The starting design is a nanobody set against the helices of a DUF1844 domain-containing protein from an unclassified Desulfuromonas.

Target: MRISDRYRMVFDAISGHLARMRQAEQEKTAGVLDCIANAVSELRAQLETVGEIPQIKLEQRLAPILLSVHALLDRARVLLEADGCNDDAAAIWELEQQIYRLLNDL

Starting nanobody: QVQLVESGGGLVQPGGRLRLSCAASGFKDSPEVMQWYRQSPGTERELVAAIFGSRNFTDYGDSVKGRFTISRDNAKTTVYLEMNSLKPEDTATYYCSAHYKKKRYWGRGTQVTVSS

Backbone model:
Amino acid sequence: MRISDRYRMVFDAISGHLARMRQAEQEKTAGVLDCIANAVSELRAQLETVGEIPQIKLEQRLAPILLSVHALLDRARVLLEADGCNDDAAAIWELEQQIYRLLNDL
Amino acid sequence: QVQLVESGGGLVQPGGRLRLSCAASGFKDSPEVMQWYRQSPGTERELVAAIFGSRNFTDYGDSVKGRFTISRDNAKTTVYLEMNSLKPEDTATYYCSAHYKKKRYWGRGTQVTVSS
């Protein structure tokens, strides 16, 4: 599977999770939703052109984005763990794992 | 079995330097991510720096970029935080963290105090 396809899959997974959290009938802390929304926004900035990045440029172009996204998700997870929201924290962990695997394969 | 032990904290004047160490033990494989967090009383834990996997990608919190450096020894058993140009707002307990087998581990922390 191409790196560009995996990038799009990561975007879809995080965007989908954000949508599900926003649709939950319980109010979430603004900090958690803001972190995840900012992560989606950073991924979206490269989304339309990710398939056009030459192989030799992938790390240079994508690593800064993926590192920032990981940090935002990790902050959200720390906040969720502090509030005892362990199921939500575990879901964020799985998203962090997708970022980690993509970083390693650049 | 898993243990993270921080050391190297202390009292230092503004503009000073410190080097923190985090000795990792009890992991069967290298942790996926090693991080430094910090926390002042009454605040949330804040990411300071992270070092990732076999590629050693690094990332930093905005407030410490250019002043702090995370690194890992060749055996990948100890992670360091070199702190330069320390400011009073860097005063906090610094915690080592590791991601390993779907779980986050924390050390007990080391205190850094930056004061005249």
């Amino acid at each position: 599977m191409r790196i560009s396809d995996r990038y799009r899959m990561v975007f879809d997974a995080i965007s989908g999770h954000l949508a599900r959290m926003r649709q939950a009938e319980q109010e979430k802390t603004a900090g958690v939703l803001d972190c995840i929304a900012n992560a989606v926004s950073e991924l979206r900035a490269q989304l339309e052109t990710v398939g056009e990045i030459p192989q030799i440029k992938l790390e240079q172009r994508l690593a800064p984005i993926l590192l920032s996204v990981h940090a935002l998700l990790d902050r959200a997870r720390v906040l969720l763990e502090a509030d005892g929201c362990n199921d939500d924290a575990a879901a964020i962990w799985e998203l962090e794992q997708q970022i980690y695997r993509l970083l390693n394969d650049l | 079995q898993v243990q993270l032990v921080e050391s190297g904290g202390g009292l230092v004047q503004p503009g000073g330097r410190l080097r923190l160490s985090c000795a990792a033990s009890g992991f069967k494989d290298s942790p996926e991510v090693m991080q430094w967090y910090r926390q002042s009383p009454g605040t949330e834990r804040e990411l300071v720096a992270a070092i990732f996997g076999s590629r050693n990608f690094t990332d930093y919190g905005d407030s410490v970029k250019g002043r702090f450096t995370i690194s890992r020894d060749n055996a990948k058993t100890t992670v360091y935080l070199e702190m330069n140009s320390l400011k009073p707002e860097d005063t906090a307990t610094y915690y080592c963290s590791a991601h390993y087998k779907k779980k986050r581990y924390w050390g007990r922390g080391t205190q850094v105090t930056v004061s005249s």

All structures and changes in binding described here are computed, and none has been confirmed by measurement. Numbering is sequential along each chain, not an antibody scheme.

In CDR2, the binder's Phe52 and Phe57 cover the target's Leu67 and Leu103, while its Arg55 forms a salt bridge with target Glu59. Binder Gln35, Tyr37 and Arg104 converge on target Asp74. In CDR1, Glu32 meets target Gln97 and Tyr100, and in CDR3, His99 meets target Arg77 and Trp93. This design is the first lead.

## Design 1

The complex bearing p.Glu32Asp + p.Phe52Leu + p.Asp59Glu + p.Lys102Arg is likely looser than with the current lead. Binder Leu52 keeps target His70 but loses Leu67 and Leu103. That lost hydrophobic cover may outweigh gains such as a salt bridge from binder Arg102 to target Glu94.

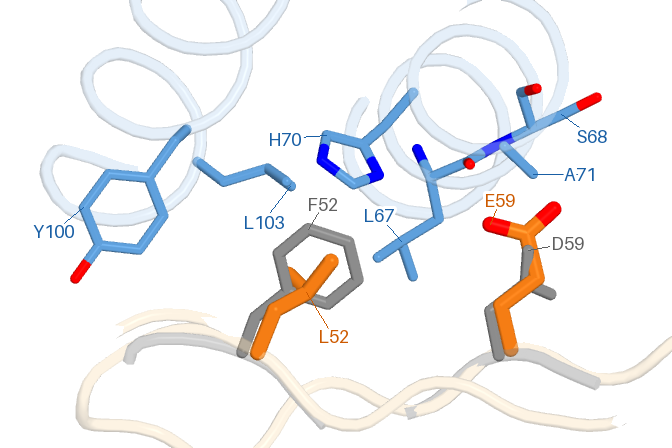
Edits p.Phe52Leu + p.Asp59Glu near target Leu67, His70 and Leu103, with old side chains gray, new ones orange and target residues blue. The close-ups each come from a single predicted structure, whose polar contacts are dashed; the text goes by what most predictions agree on, which may be fewer bonds.

## Design 2

In the p.Ser54Asp + p.Arg55Tyr + p.Phe57Leu + p.Tyr100Phe variant, the predicted interaction is greatly weakened. No reliable placement emerges. The edits remove the bridge to target Glu59 and the ring covering target Ala63, Leu67 and Leu103, but their effects cannot be separated.

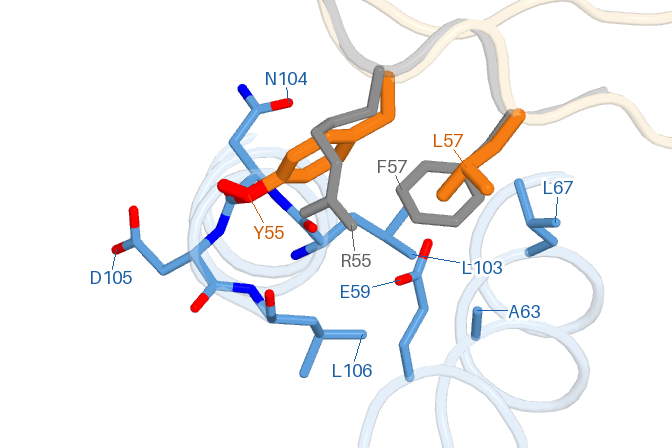
Edits p.Arg55Tyr + p.Phe57Leu near target Glu59, Leu67 and Leu103.

## Design 3

The predicted effect of p.Glu32Tyr on binding is a reduction. Like the glutamate, this CDR1 tyrosine hydrogen-bonds to target Gln97 and rests on target Tyr100, and it adds packing on Gln97. These contacts do not explain the decline.

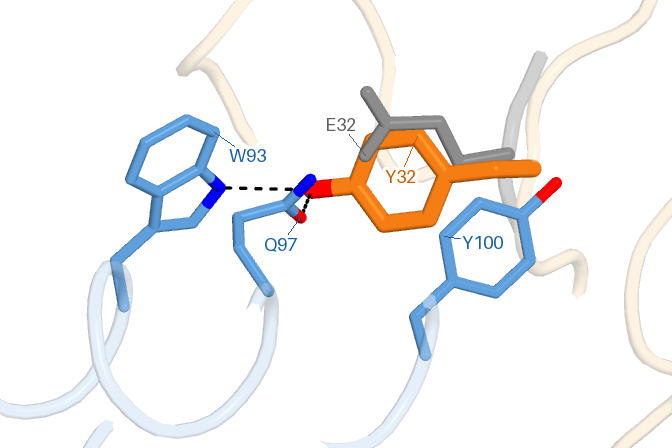
Edit p.Glu32Tyr near target Gln97 and Tyr100.

## Design 4

With p.Phe52Ile + p.Ser54Phe, the complex is likely looser. The smaller binder Ile52 misses target Leu103, and binder Phe54 only grazes target Asn104. The hydrogen bond from binder Glu32 to target Gln97 also goes, although binder His99 gains one to target Tyr100.

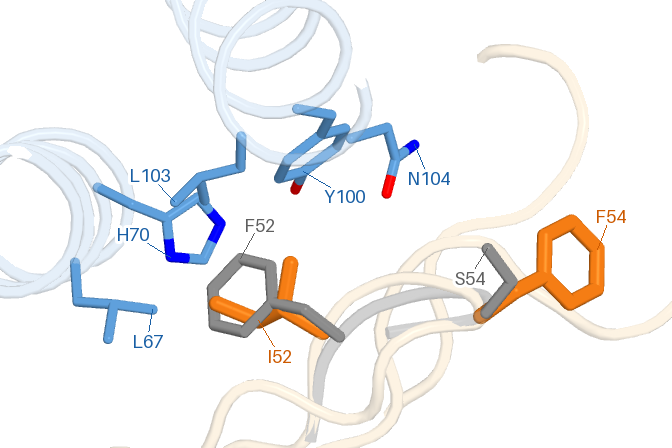
Edits p.Phe52Ile + p.Ser54Phe near target Leu67, Leu103 and Asn104.

## Design 5

In the p.Phe52Ile + p.His99Arg + p.Tyr100Arg + p.Lys102Arg variant, modelled binding is much weaker, and the pose is uncertain. Three new arginines crowd CDR3, one replacing the histidine bonded to target Arg77, so charge repulsion may contribute.

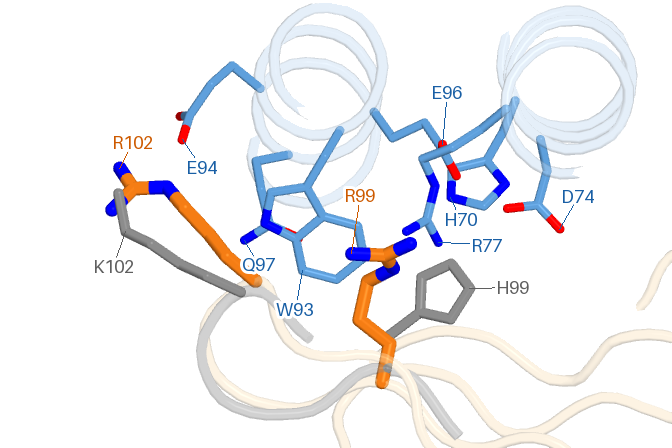
Edits p.His99Arg + p.Lys102Arg, laid onto the earlier pose, near target Arg77, Trp93 and Glu94.

## Design 6

The computed effect of p.Phe52Trp + p.Ser54Gly is a reduction in binding. Binder Trp52 retains the phenylalanine's partners and adds target Tyr100, while Gly54, like the serine, hardly reaches target Asn104. Wider contact brings no predicted benefit here, for reasons that remain unclear.

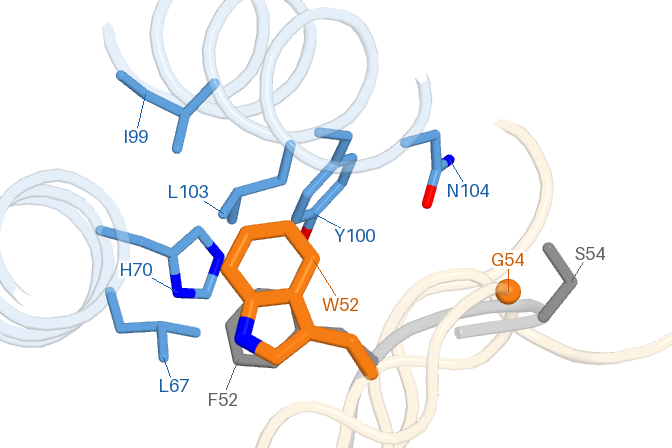
Edits p.Phe52Trp + p.Ser54Gly near target His70, Tyr100 and Asn104.

## Design 7

The complex bearing p.Phe52Glu + p.Gly53Ala is likely far looser, with no dependable pose. A carboxylate replaces the ring lying on target Leu67 and Leu103, and burying a charge against leucines would be costly.

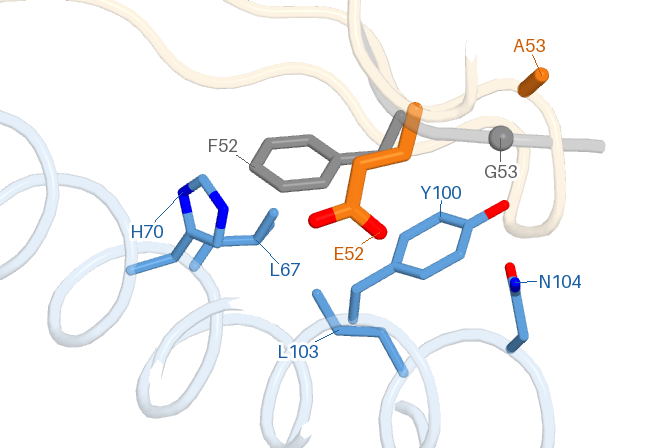
Edits p.Phe52Glu + p.Gly53Ala, laid onto the earlier pose, near target Leu67, His70 and Leu103.

## Design 8

In the p.Phe52Val + p.Arg55Tyr + p.Phe57Arg + p.Asp59Arg variant, the predicted interaction is sharply weakened. The binder cannot be placed with confidence. Both CDR2 phenylalanines are gone, and two arginines occupy positions that faced target Leu67, probably a poor match for that nonpolar surface.

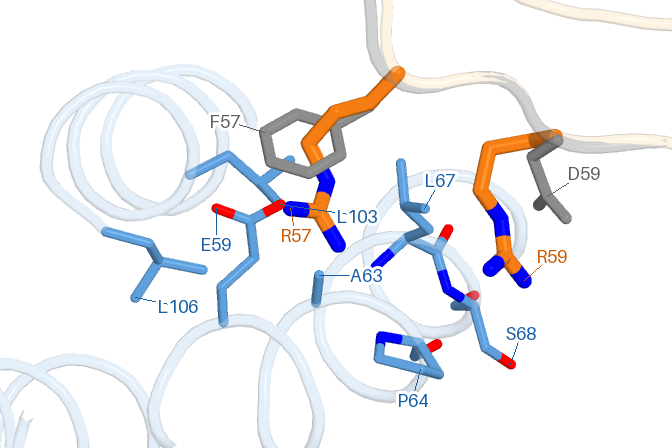
Edits p.Phe57Arg + p.Asp59Arg, laid onto the earlier pose, near target Ala63, Leu67 and Leu103.

## Design 9

The predicted effect of p.Asp59Phe + p.His99Gln on binding is an improvement. Where the aspartate met only target Leu67, binder Phe59 also covers Ser68 and Ala71. Binder Gln99 gives up packing on target Trp93 but hydrogen-bonds to Asp74, Arg77 and Glu96, as suits an amide that both donates and accepts. Either edit may be responsible, and both enter the new lead.

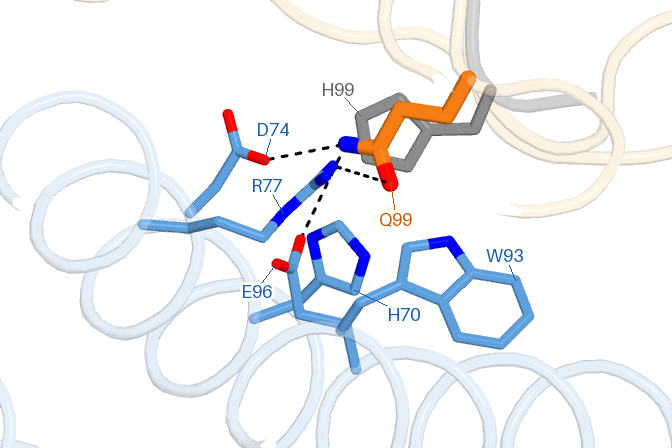
Edit p.His99Gln near target Asp74, Arg77 and Glu96.

## Design 10

With p.Gly53Asn + p.Arg55Leu + p.Phe57Asn + p.Phe59His, the complex is likely much looser than with the current lead. Binder His59 keeps the phenylalanine's partners, but Leu55 makes no lasting contact, and of its predecessor's partners Asn57 retains only target Leu67. The surface around target Glu59, Ala63 and Leu103 loses much of its cover.

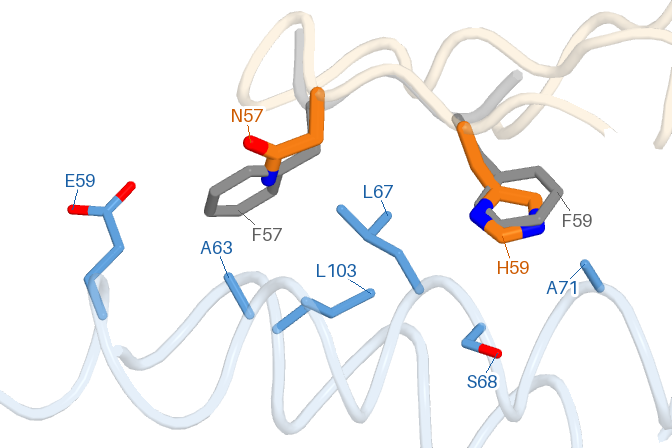
Edits p.Phe57Asn + p.Phe59His near target Ala63, Leu67 and Ala71.

## Design 11

In the p.Phe52Met + p.Arg55Gly + p.Phe59Ser + p.Lys102Ala variant, computed binding falls steeply and no clear pose remains. Two rings on target Leu67 disappear, together with the side chains bridging to target Glu59 and Glu94. The losses plausibly compound.

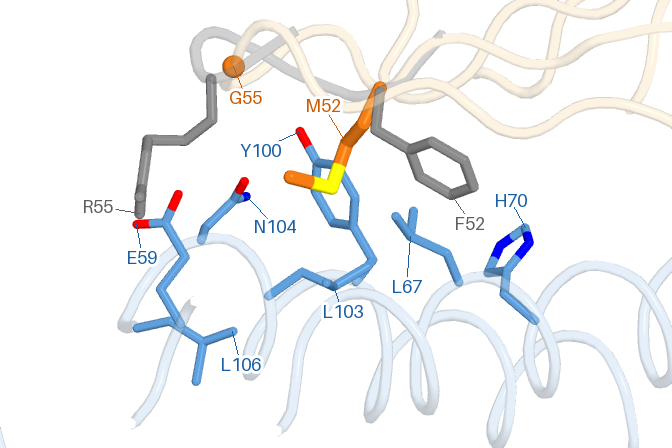
Edits p.Phe52Met + p.Arg55Gly, laid onto the earlier pose, near target Glu59, Leu67 and Leu103.

## Design 12

The predicted effect of p.Arg55Phe + p.Phe57Tyr + p.Thr58Ser + p.Phe59Trp is about neutral, and the lead is unchanged. Binder Phe55 trades its salt bridge for packing on target Tyr100 and Asn104. Binder Tyr57 keeps the ring's contacts and hydrogen-bonds to target Glu59, perhaps compensating, while Trp59 still covers target Leu67 and Ala71.

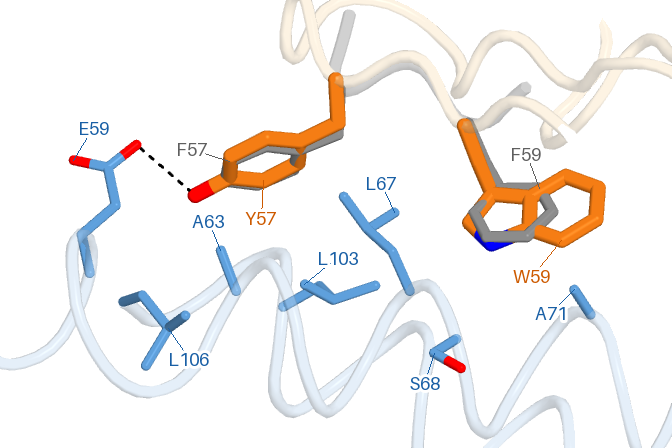
Edits p.Phe57Tyr + p.Phe59Trp near target Glu59, Leu67 and Ala71.

## Design 13

The complex bearing p.Arg55Lys + p.Phe59Asp is likely far looser, and its geometry is unresolved. Lysine keeps the charge but may not reproduce arginine's bonds to target Glu59 and the Asn104 backbone. Aspartate returns a charge to the mostly nonpolar patch at target Leu67 and Ala71.

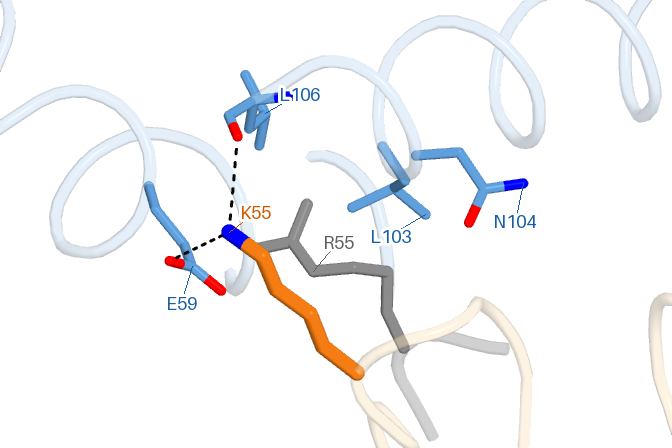
Edit p.Arg55Lys near target Glu59 and Asn104.

## Design 14

In the p.Glu32Tyr variant, the predicted interaction is strengthened, and this becomes the current lead. The glutamate here only packs on target Tyr100, whereas tyrosine also hydrogen-bonds to target His70 and Gln97. Elsewhere, binder Phe52 exchanges target Leu103 for Tyr100, and Gln99 loses target Glu96.

The same edit fared worse in design 3, where it made no His70 bond and the glutamate already held Gln97. Its value apparently depends on the accompanying binder Phe59 and Gln99.

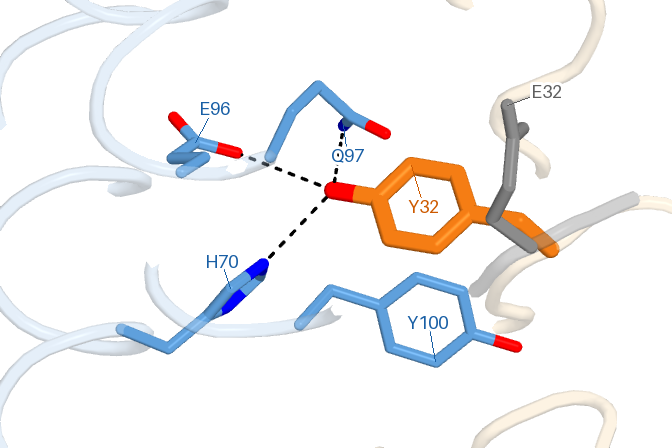
Edit p.Glu32Tyr near target His70, Gln97 and Tyr100.

## Design 15

The computed effect of p.Phe52Trp + p.Phe59Tyr is a large reduction in binding. Binder Trp52 gains target Leu103 but leaves His70, and binder Tyr32 loses its bond to that histidine. Binder Tyr59 also loses target Ser68. The larger side chains may disturb the fit around target His70.

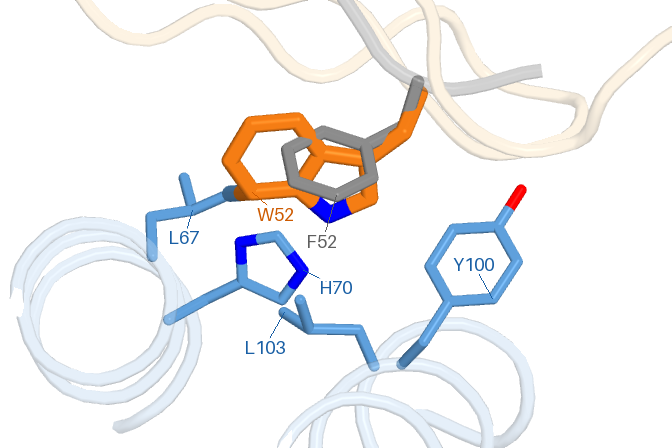
Edit p.Phe52Trp near target Leu67, His70 and Leu103.

## Design 16

With p.Tyr32Asp + p.Gly53Thr + p.Ser54His + p.Phe59Val, the complex is likely much looser, with no trustworthy placement. Short side chains replace the rings reaching target His70 and Leu67, and the serine bonded to target Asn104 is gone. No single edit can be blamed.

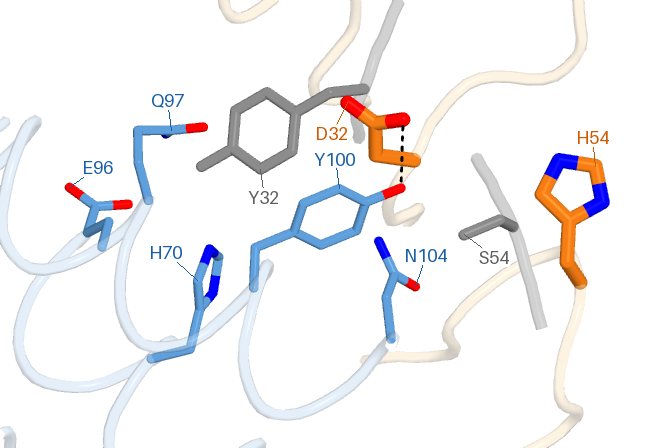
Edits p.Tyr32Asp + p.Ser54His near target His70, Gln97 and Asn104.

## Design 17

In the p.Asp29Gly + p.Ser54Phe + p.Asn56Gly + p.Thr58Ile variant, modelled binding is strengthened, and all four edits pass into the lead. Binder Phe54 packs on target Asn104 in place of a hydrogen bond. Binder Arg55 adds packing there and a bond to the target Leu106 backbone. The other edited positions make little or no contact, though they may reshape their loops. Phe54 also appeared in the less favorable design 4, so it is no guarantee of gain.

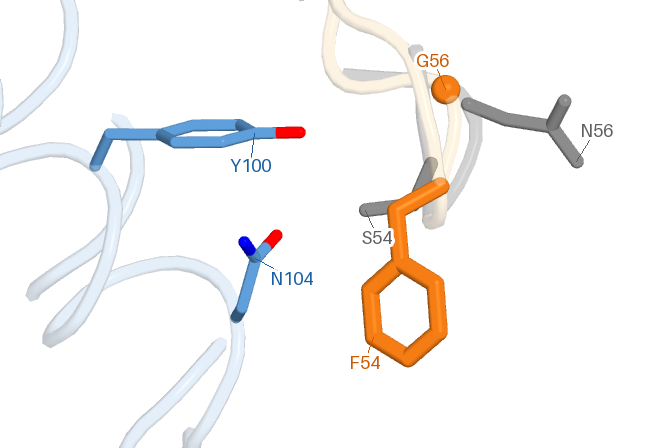
Edits p.Ser54Phe + p.Asn56Gly near target Tyr100 and Asn104.

## Design 18

The predicted effect of p.Tyr32Glu + p.Ile58Thr on binding is a reduction. Binder Glu32 keeps target Tyr100 but loses the hydrogen bonds to His70 and Gln97, while binder position 58 only brushes target Leu67 either way. Read with design 14, this points to the lost tyrosine.

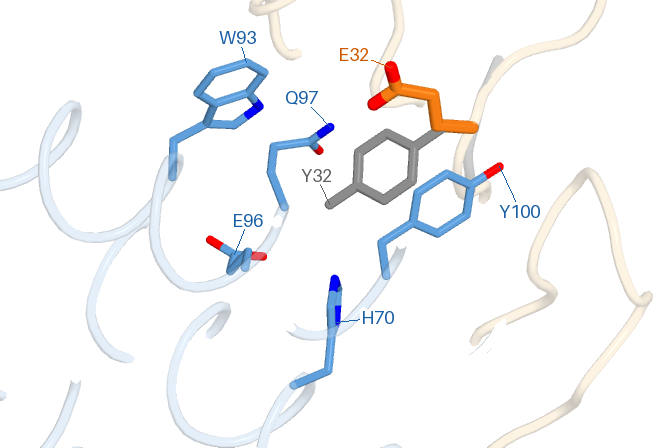
Edit p.Tyr32Glu near target His70, Gln97 and Tyr100.

## What the target favors

The best overall is design 17, predicted to bind far better than the start, with a confidently modelled interface. It carries p.Asp29Gly + p.Glu32Tyr + p.Ser54Phe + p.Asn56Gly + p.Thr58Ile + p.Asp59Phe + p.His99Gln.

Final nanobody: QVQLVESGGGLVQPGGRLRLSCAASGFKGSPYVMQWYRQSPGTERELVAAIFGFRGFIFYGDSVKGRFTISRDNAKTTVYLEMNSLKPEDTATYYCSAQYKKKRYWGRGTQVTVSS

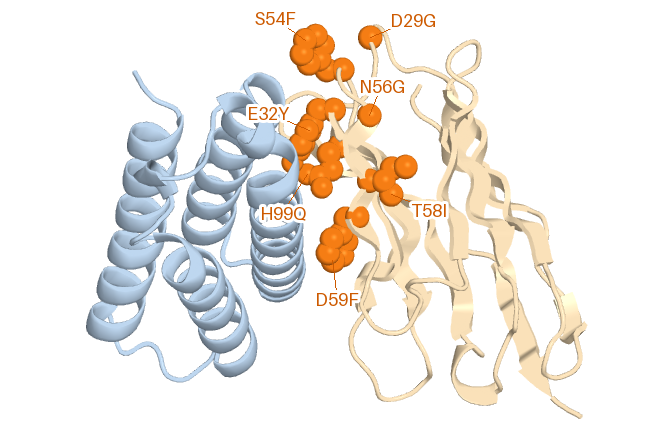
The whole final complex, with the target pale blue, the binder pale orange and side chains that differ from the start as orange spheres.

The predictions favor aromatic side chains at binder positions 52, 57 and 59, spread over target Ala63, Leu67, His70, Ala71 and Leu103. Phenylalanine serves at all three. Every design replacing binder Phe52 fares worse, although always alongside other edits, while Tyr57 and Trp59 are tolerated in one combination.

Around this patch, they favor polar partners: binder Gln35, Tyr37 and Arg104 at target Asp74, Gln99 between target Asp74 and Arg77, and Arg55 at target Glu59 and the chain's end, beside binder Phe54. Binder Tyr32 helps once Phe59 and Gln99 are present and it can link target His70 and Gln97.

The predictions discourage small or charged replacements for the rings over target Leu67, extra bulk at binder position 52, and a cluster of arginines in CDR3.